Designing a minibinder against a PIN domain-containing protein

The surface this binder covers combines a helix, neighbouring strands and the tail of a PIN domain-containing protein from Thermomonosporaceae. An 81-residue minibinder lays its first two helices across it. Every structure and outcome here is a model's prediction, and none has been tested experimentally.

Target sequence: MAVCARSVSTVRGRRAARLGGVLVLDNDAINKAATDRNVAIFFAAALRKQARLITSSAVLTEILRGSDRDTKLNHVLSSTRAVVEPVTEDLARSAGKLIGDAGFDSTEVVDALVAATAHMYADRAEAAGQQPDVLILTADATHLPGLAGDRKGVRVQNVKDIPSS

Starting binder: MSDEDLRELEPVDRGYAREVGELQKQVLRELRRARERGASREEIEEVKRRIRNFFEISKWLYGREIAEKVYREAKREVEAE

Each trial makes one or more replacements in the binder and is compared with the baseline, the best design up to that point.

1. Is binding to the target preserved, improved, or reduced following Tyr16→Arg, Leu23→Asn and Phe54→Asn? Prediction: greatly reduced. In the baseline, binder Tyr16 rests on target Ala44, Ala45 and Arg48, while binder Leu23 and Phe54 meet at target Pro163. Making all three more polar may remove too much hydrophobic packing, but the variant cannot be placed reliably on the target, and no single replacement can be blamed.

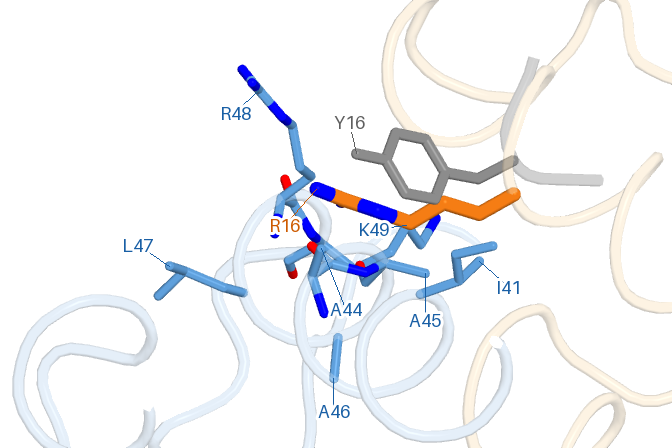
Tyr16→Arg overlaid on the earlier pose near target Ala44, Ala45 and Arg48, with the old side chain gray, the new one orange and target residues blue. Here and below, any dashes link polar atoms that lie close in one sampled model; the discussion ignores those that don't recur across predictions.

2. Does pairing Val27→Tyr with Trp60→Lys favour binding or disfavour it? Prediction: it strongly disfavours it. Binder Val27 touches target Pro163, and binder Trp60 fills a largely nonpolar pocket that includes target Val22, Leu23, Phe42 and Leu135. A charged lysine is plausibly a poor substitute for that broad ring, although the bulkier tyrosine may also contribute. The variant's position is too uncertain to read new contacts.

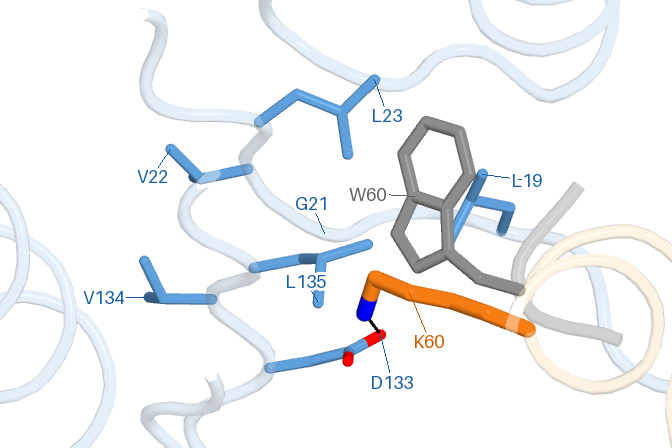
Trp60→Lys beside target Val22, Leu23, Asp133 and Leu135.

3. What happens to binding when the binder carries Asn53→Ser? Prediction: binding probably improves. On the binder's second helix, Asn53 hydrogen-bonds to target Asp161. Serine keeps that bond and adds one to target Gln157, so its short hydroxyl side chain may fit this polar spot better. Nearby, binder Arg49 gains a salt bridge to target Asp161. Ser53 joins the baseline.

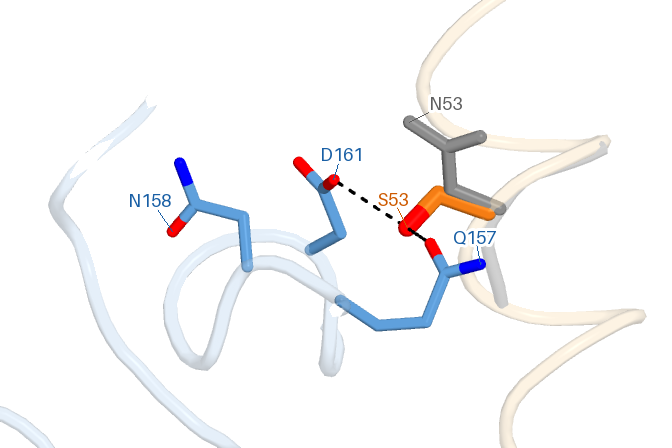
Asn53→Ser with target Gln157, Asn158 and Asp161.

4. After Leu23→Tyr, Arg49→Tyr and Leu61→Lys, how well does this binder bind? Prediction: probably far less well than before. The replacements enlarge a side chain beside target Pro163, remove the charge that pairs with target Asp161, and put a charge where leucine covers target Phe42, Ala45 and Ala46. Any of these could hurt, and no dependable model of the complex emerges to show which does.

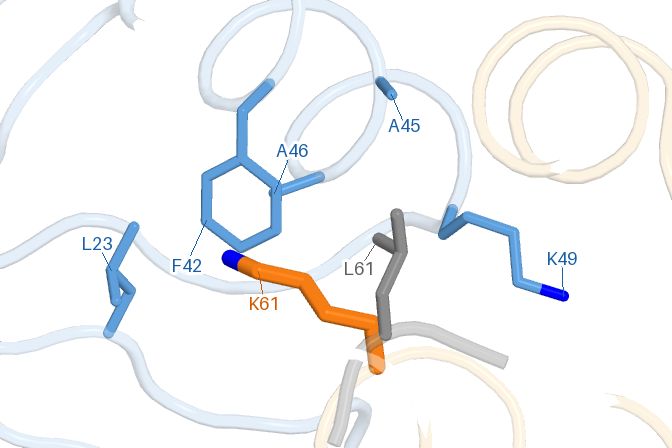
Leu61→Lys overlaid on the earlier pose near target Phe42, Ala45, Ala46 and Lys49.

5. Is binding preserved, improved, or reduced following Leu23→Lys alone? Prediction: greatly reduced. This leucine on the binder's first helix spans target Asn38 and Pro163, whereas lysine reaches only the proline. The binder shifts, and its Phe54 loses target Ile162. A compact hydrophobic side chain here seems to help seat the binder between the target's helix and tail.

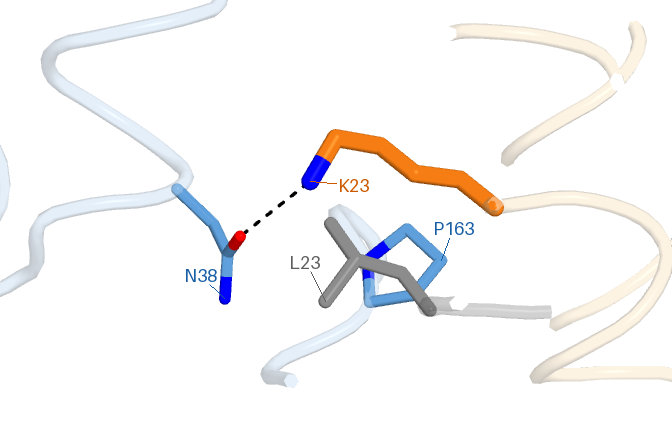
Leu23→Lys with target Asn38 and Pro163.

6. Does combining Asp3→Glu, Trp60→Phe and Glu65→Arg favour binding or disfavour it? Prediction: neither, it seems. Binder positions 3 and 65 make no lasting target contact before or after. Phenylalanine at 60 retains much of the pocket, though it gives up target Phe42 and Ala46 and the hydrogen bonds to the target backbone. A smaller aromatic ring appears sufficient, but the baseline stays unchanged.

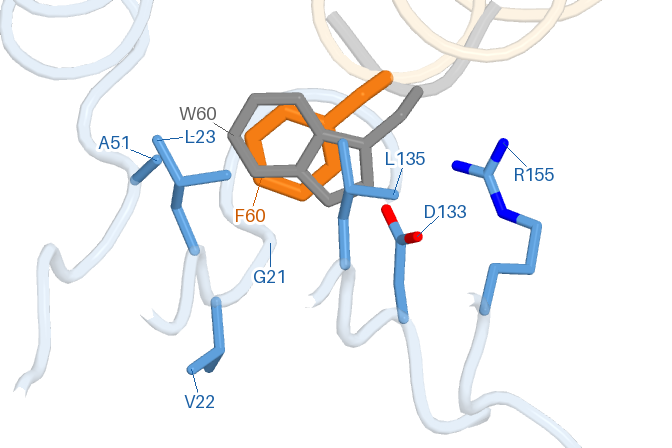
Trp60→Phe among target Val22, Leu23, Ala51, Asp133 and Leu135.

7. What happens to binding when the binder carries Phe54→Ala? Prediction: binding probably deteriorates sharply. The ring extends from the binder's second helix onto target Ile162 and Pro163. Alanine makes no persistent contact, and binder Glu56, Ile57 and Trp60 also lose some packing. The likely cost is letting go of the target's tail with no interaction there to compensate.

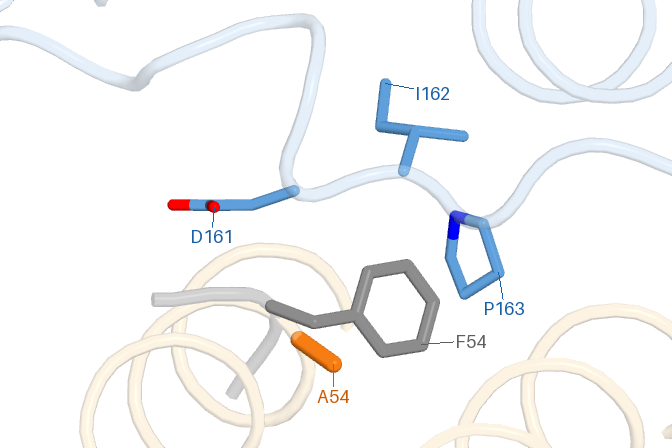
Phe54→Ala beside target Asp161, Ile162 and Pro163.

8. After Tyr16→Phe, how well does this binder bind? Prediction: probably about as well as before. In the current baseline, the tyrosine lies against target Ile41 and Ala45. Phenylalanine keeps both and also reaches target Ala44 and Arg48, with no clear benefit. The hydroxyl therefore looks dispensable on this stretch of helix. The baseline retains Tyr16.

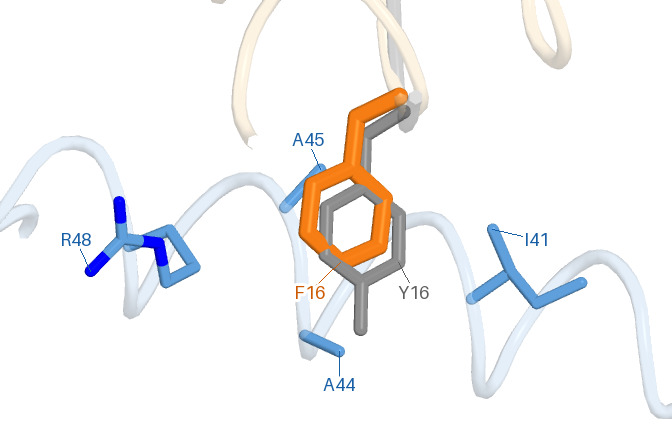
Tyr16→Phe with target Ile41, Ala44, Ala45 and Arg48.

9. Is binding preserved, improved, or reduced following Gln26→Val, Ile57→Trp and Leu61→Glu? Prediction: greatly reduced. Valine trades a hydrogen bond to the backbone of target Ser164 for contact with Pro163. Tryptophan keeps isoleucine's partners and adds target Val159, while binder Trp60 loses target Phe42. Glutamate brings a charge against that same phenylalanine. Crowding or a partly buried charge could explain the result, but the trial does not separate them.

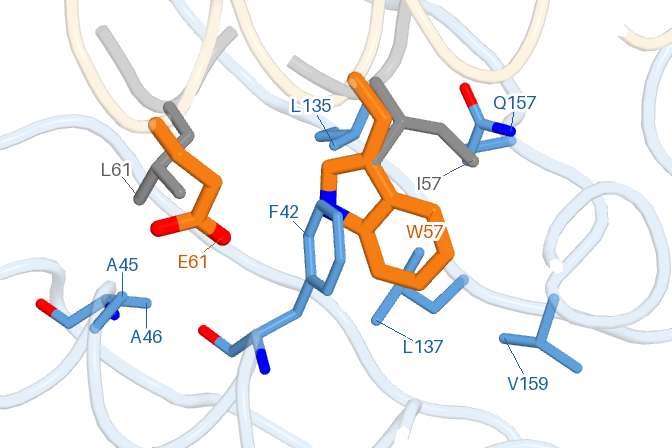
Ile57→Trp and Leu61→Glu near target Phe42, Ala46, Leu137, Gln157 and Val159.

10. Does pairing Glu19→Arg with Val20→Phe favour binding or disfavour it? Prediction: it strongly favours it. Binder Val20 makes no lasting contact, but phenylalanine reaches from the first helix to target Phe42. Arginine keeps position 19 against target Ile41, despite approaching the like charge of target Arg37. The new aromatic packing is the more plausible source of the gain, though neither replacement is made alone. Both enter the baseline.

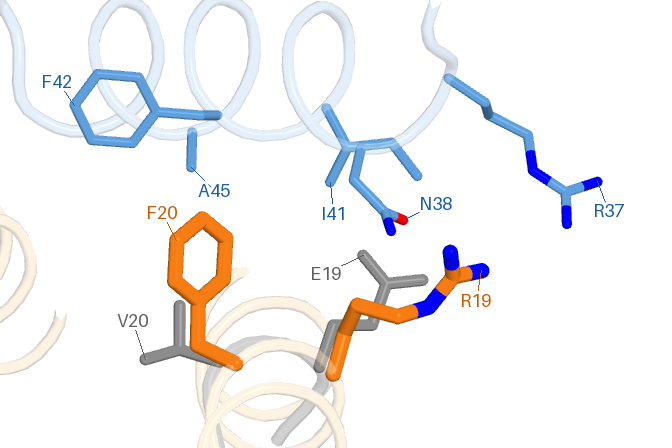
Glu19→Arg and Val20→Phe with target Arg37, Ile41 and Phe42.

11. What happens to binding when the binder carries Tyr16→Trp and Trp60→Asp? Prediction: binding probably deteriorates sharply. Tryptophan at 16 preserves the tyrosine's contacts and adds target Arg48. Aspartate at 60 leaves the pocket, forming a salt bridge with target Arg155 and backbone hydrogen bonds with target Arg18 and Leu19. Those polar links probably cannot repay the lost nonpolar packing, although position 16 may share the cost.

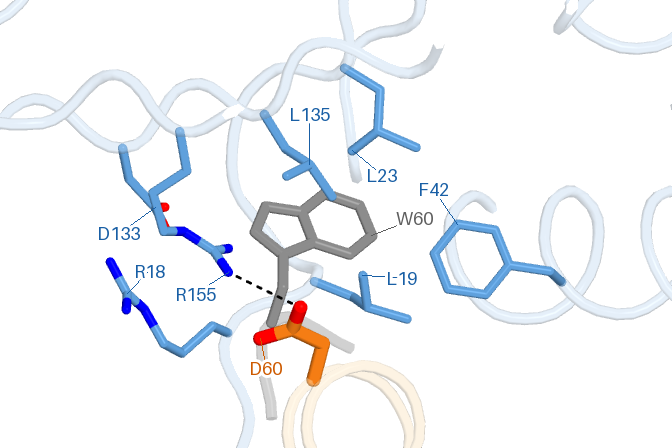
Trp60→Asp with target Arg18, Leu19, Leu23, Phe42 and Arg155.

12. After Arg50→Asn and Leu61→Tyr, how well does this binder bind? Prediction: probably far less well than before. Asparagine settles against target Asp161, which the arginine only grazes. Tyrosine keeps leucine's contacts with target Phe42, Ala45 and Ala46, adding target Lys49 and a hydrogen bond to the Ala45 backbone. These contacts do not explain the decline, a reminder that a busier interface need not be a better one.

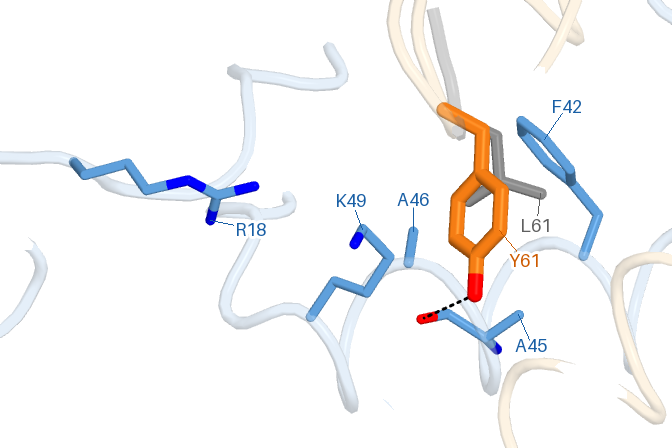
Leu61→Tyr beside target Phe42, Ala45, Ala46 and Lys49.

13. Is binding preserved, improved, or reduced following Arg19→Phe? Prediction: preserved. Phenylalanine removes the positive charge near target Arg37, stays against target Ile41 and adds target Asn38. Such different side chains faring alike suggests that binder position 19 is permissive and that the repulsion costs little. Arg19 remains in the baseline.

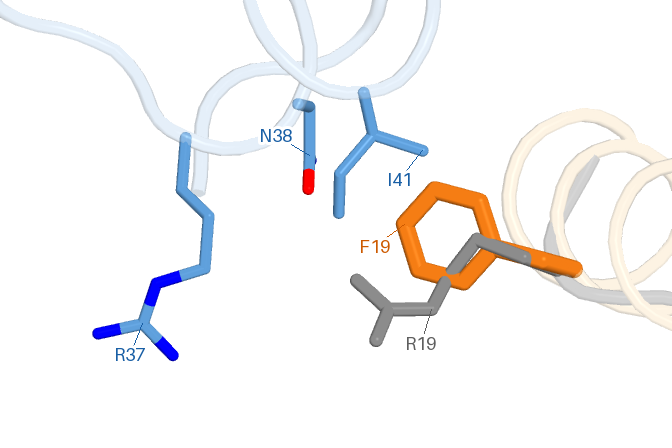
Arg19→Phe with target Arg37, Asn38 and Ile41.

14. Does combining Glu10→Asp, Arg19→His and Phe54→Asn favour binding or disfavour it? Prediction: it favours it. In a binder loop, Asp10 turns a glancing contact with target Arg48 into a salt bridge. Histidine relieves the charge opposition with target Arg37 and hydrogen-bonds to target Asn38. Asparagine exchanges packing on target Ile162 and Pro163 for a hydrogen bond to the Asp161 backbone. Together these may outweigh the losses, including binder Glu56's salt bridge to target Arg155. All three are carried forward, with individual credit unresolved.

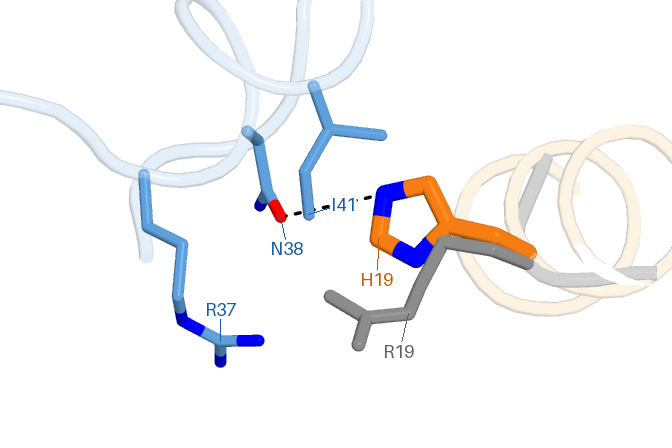
Arg19→His with target Arg37, Asn38 and Ile41.

15. What happens to binding when the binder carries Asp13→His and Leu61→Gln? Prediction: binding probably deteriorates sharply. Binder Asp13 pairs with target Arg48, and binder Leu61 covers target Phe42, Ala45 and Ala46. Neither new side chain holds a contact. The binder moves, and its Phe20 comes away from the target helix too, suggesting that one or both original residues help keep it in place.

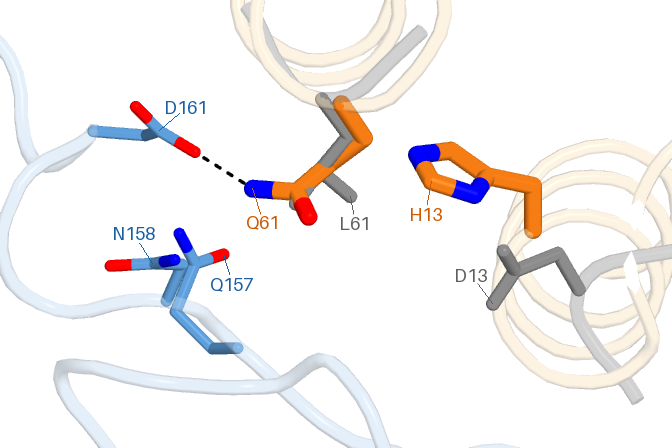
Leu61→Gln and Asp13→His, with the old binder overlaid on the new pose and target Gln157, Asn158 and Asp161 drawn.

16. After Asn54→Tyr, how well does this binder bind? Prediction: probably less well than before. Tyrosine restores aromatic packing on target Ile162 and Pro163 but forfeits the hydrogen bond to the Asp161 backbone. Binder Gln26 and Tyr62 also lose target Pro163 and Lys49, respectively. In this setting, a small polar side chain seems to suit the tail better than a bulky phenol, and Asn54 stays.

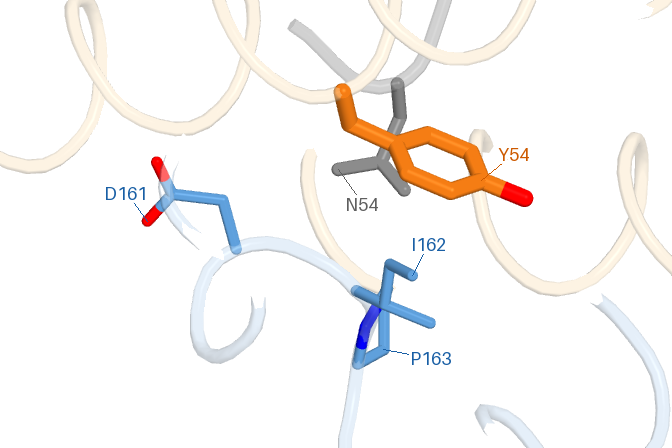
Asn54→Tyr beside target Asp161, Ile162 and Pro163.

The best design overall comes from trial 14 and is predicted to bind far better than the start. Its net replacements are Glu10→Asp, Glu19→His, Val20→Phe, Asn53→Ser and Phe54→Asn.

Final binder: MSDEDLRELDPVDRGYARHFGELQKQVLRELRRARERGASREEIEEVKRRIRSNFEISKWLYGREIAEKVYREAKREVEAE

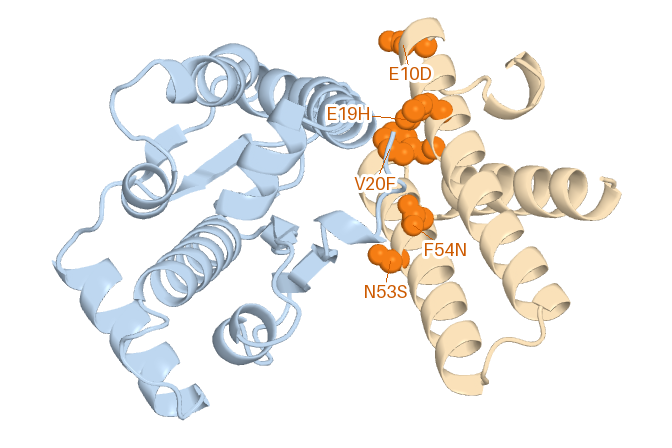
The whole final complex, with the target pale blue, the binder pale orange and side chains that differ from the start as orange spheres.

What does this target want from a binder? The predictions favour a hydrophobic centre around target Phe42, supplied by binder Phe20, Ile57, Trp60 and Leu61. Position 60 appears to need an aromatic ring, either tryptophan or phenylalanine. Leucine is the safest choice at 61, although every alternative comes with other replacements. Beside this centre, binder Leu23 bridges the target's helix and tail, and either tyrosine or phenylalanine serves at binder position 16.

Around the rim, the predictions favour well-placed polar groups: binder Ser53 facing target Gln157 and Asp161, and binder Asp10 and Asp13 facing target Arg48. Binder position 19 accepts varied side chains. Position 54 does best when it engages the target's tail, through phenylalanine packing or, as in the best design, an asparagine hydrogen bond. The choices to avoid are alanine or tyrosine at 54, lysine at 23 and, judging from the combined replacements, charged or strongly polar side chains at 60 and 61.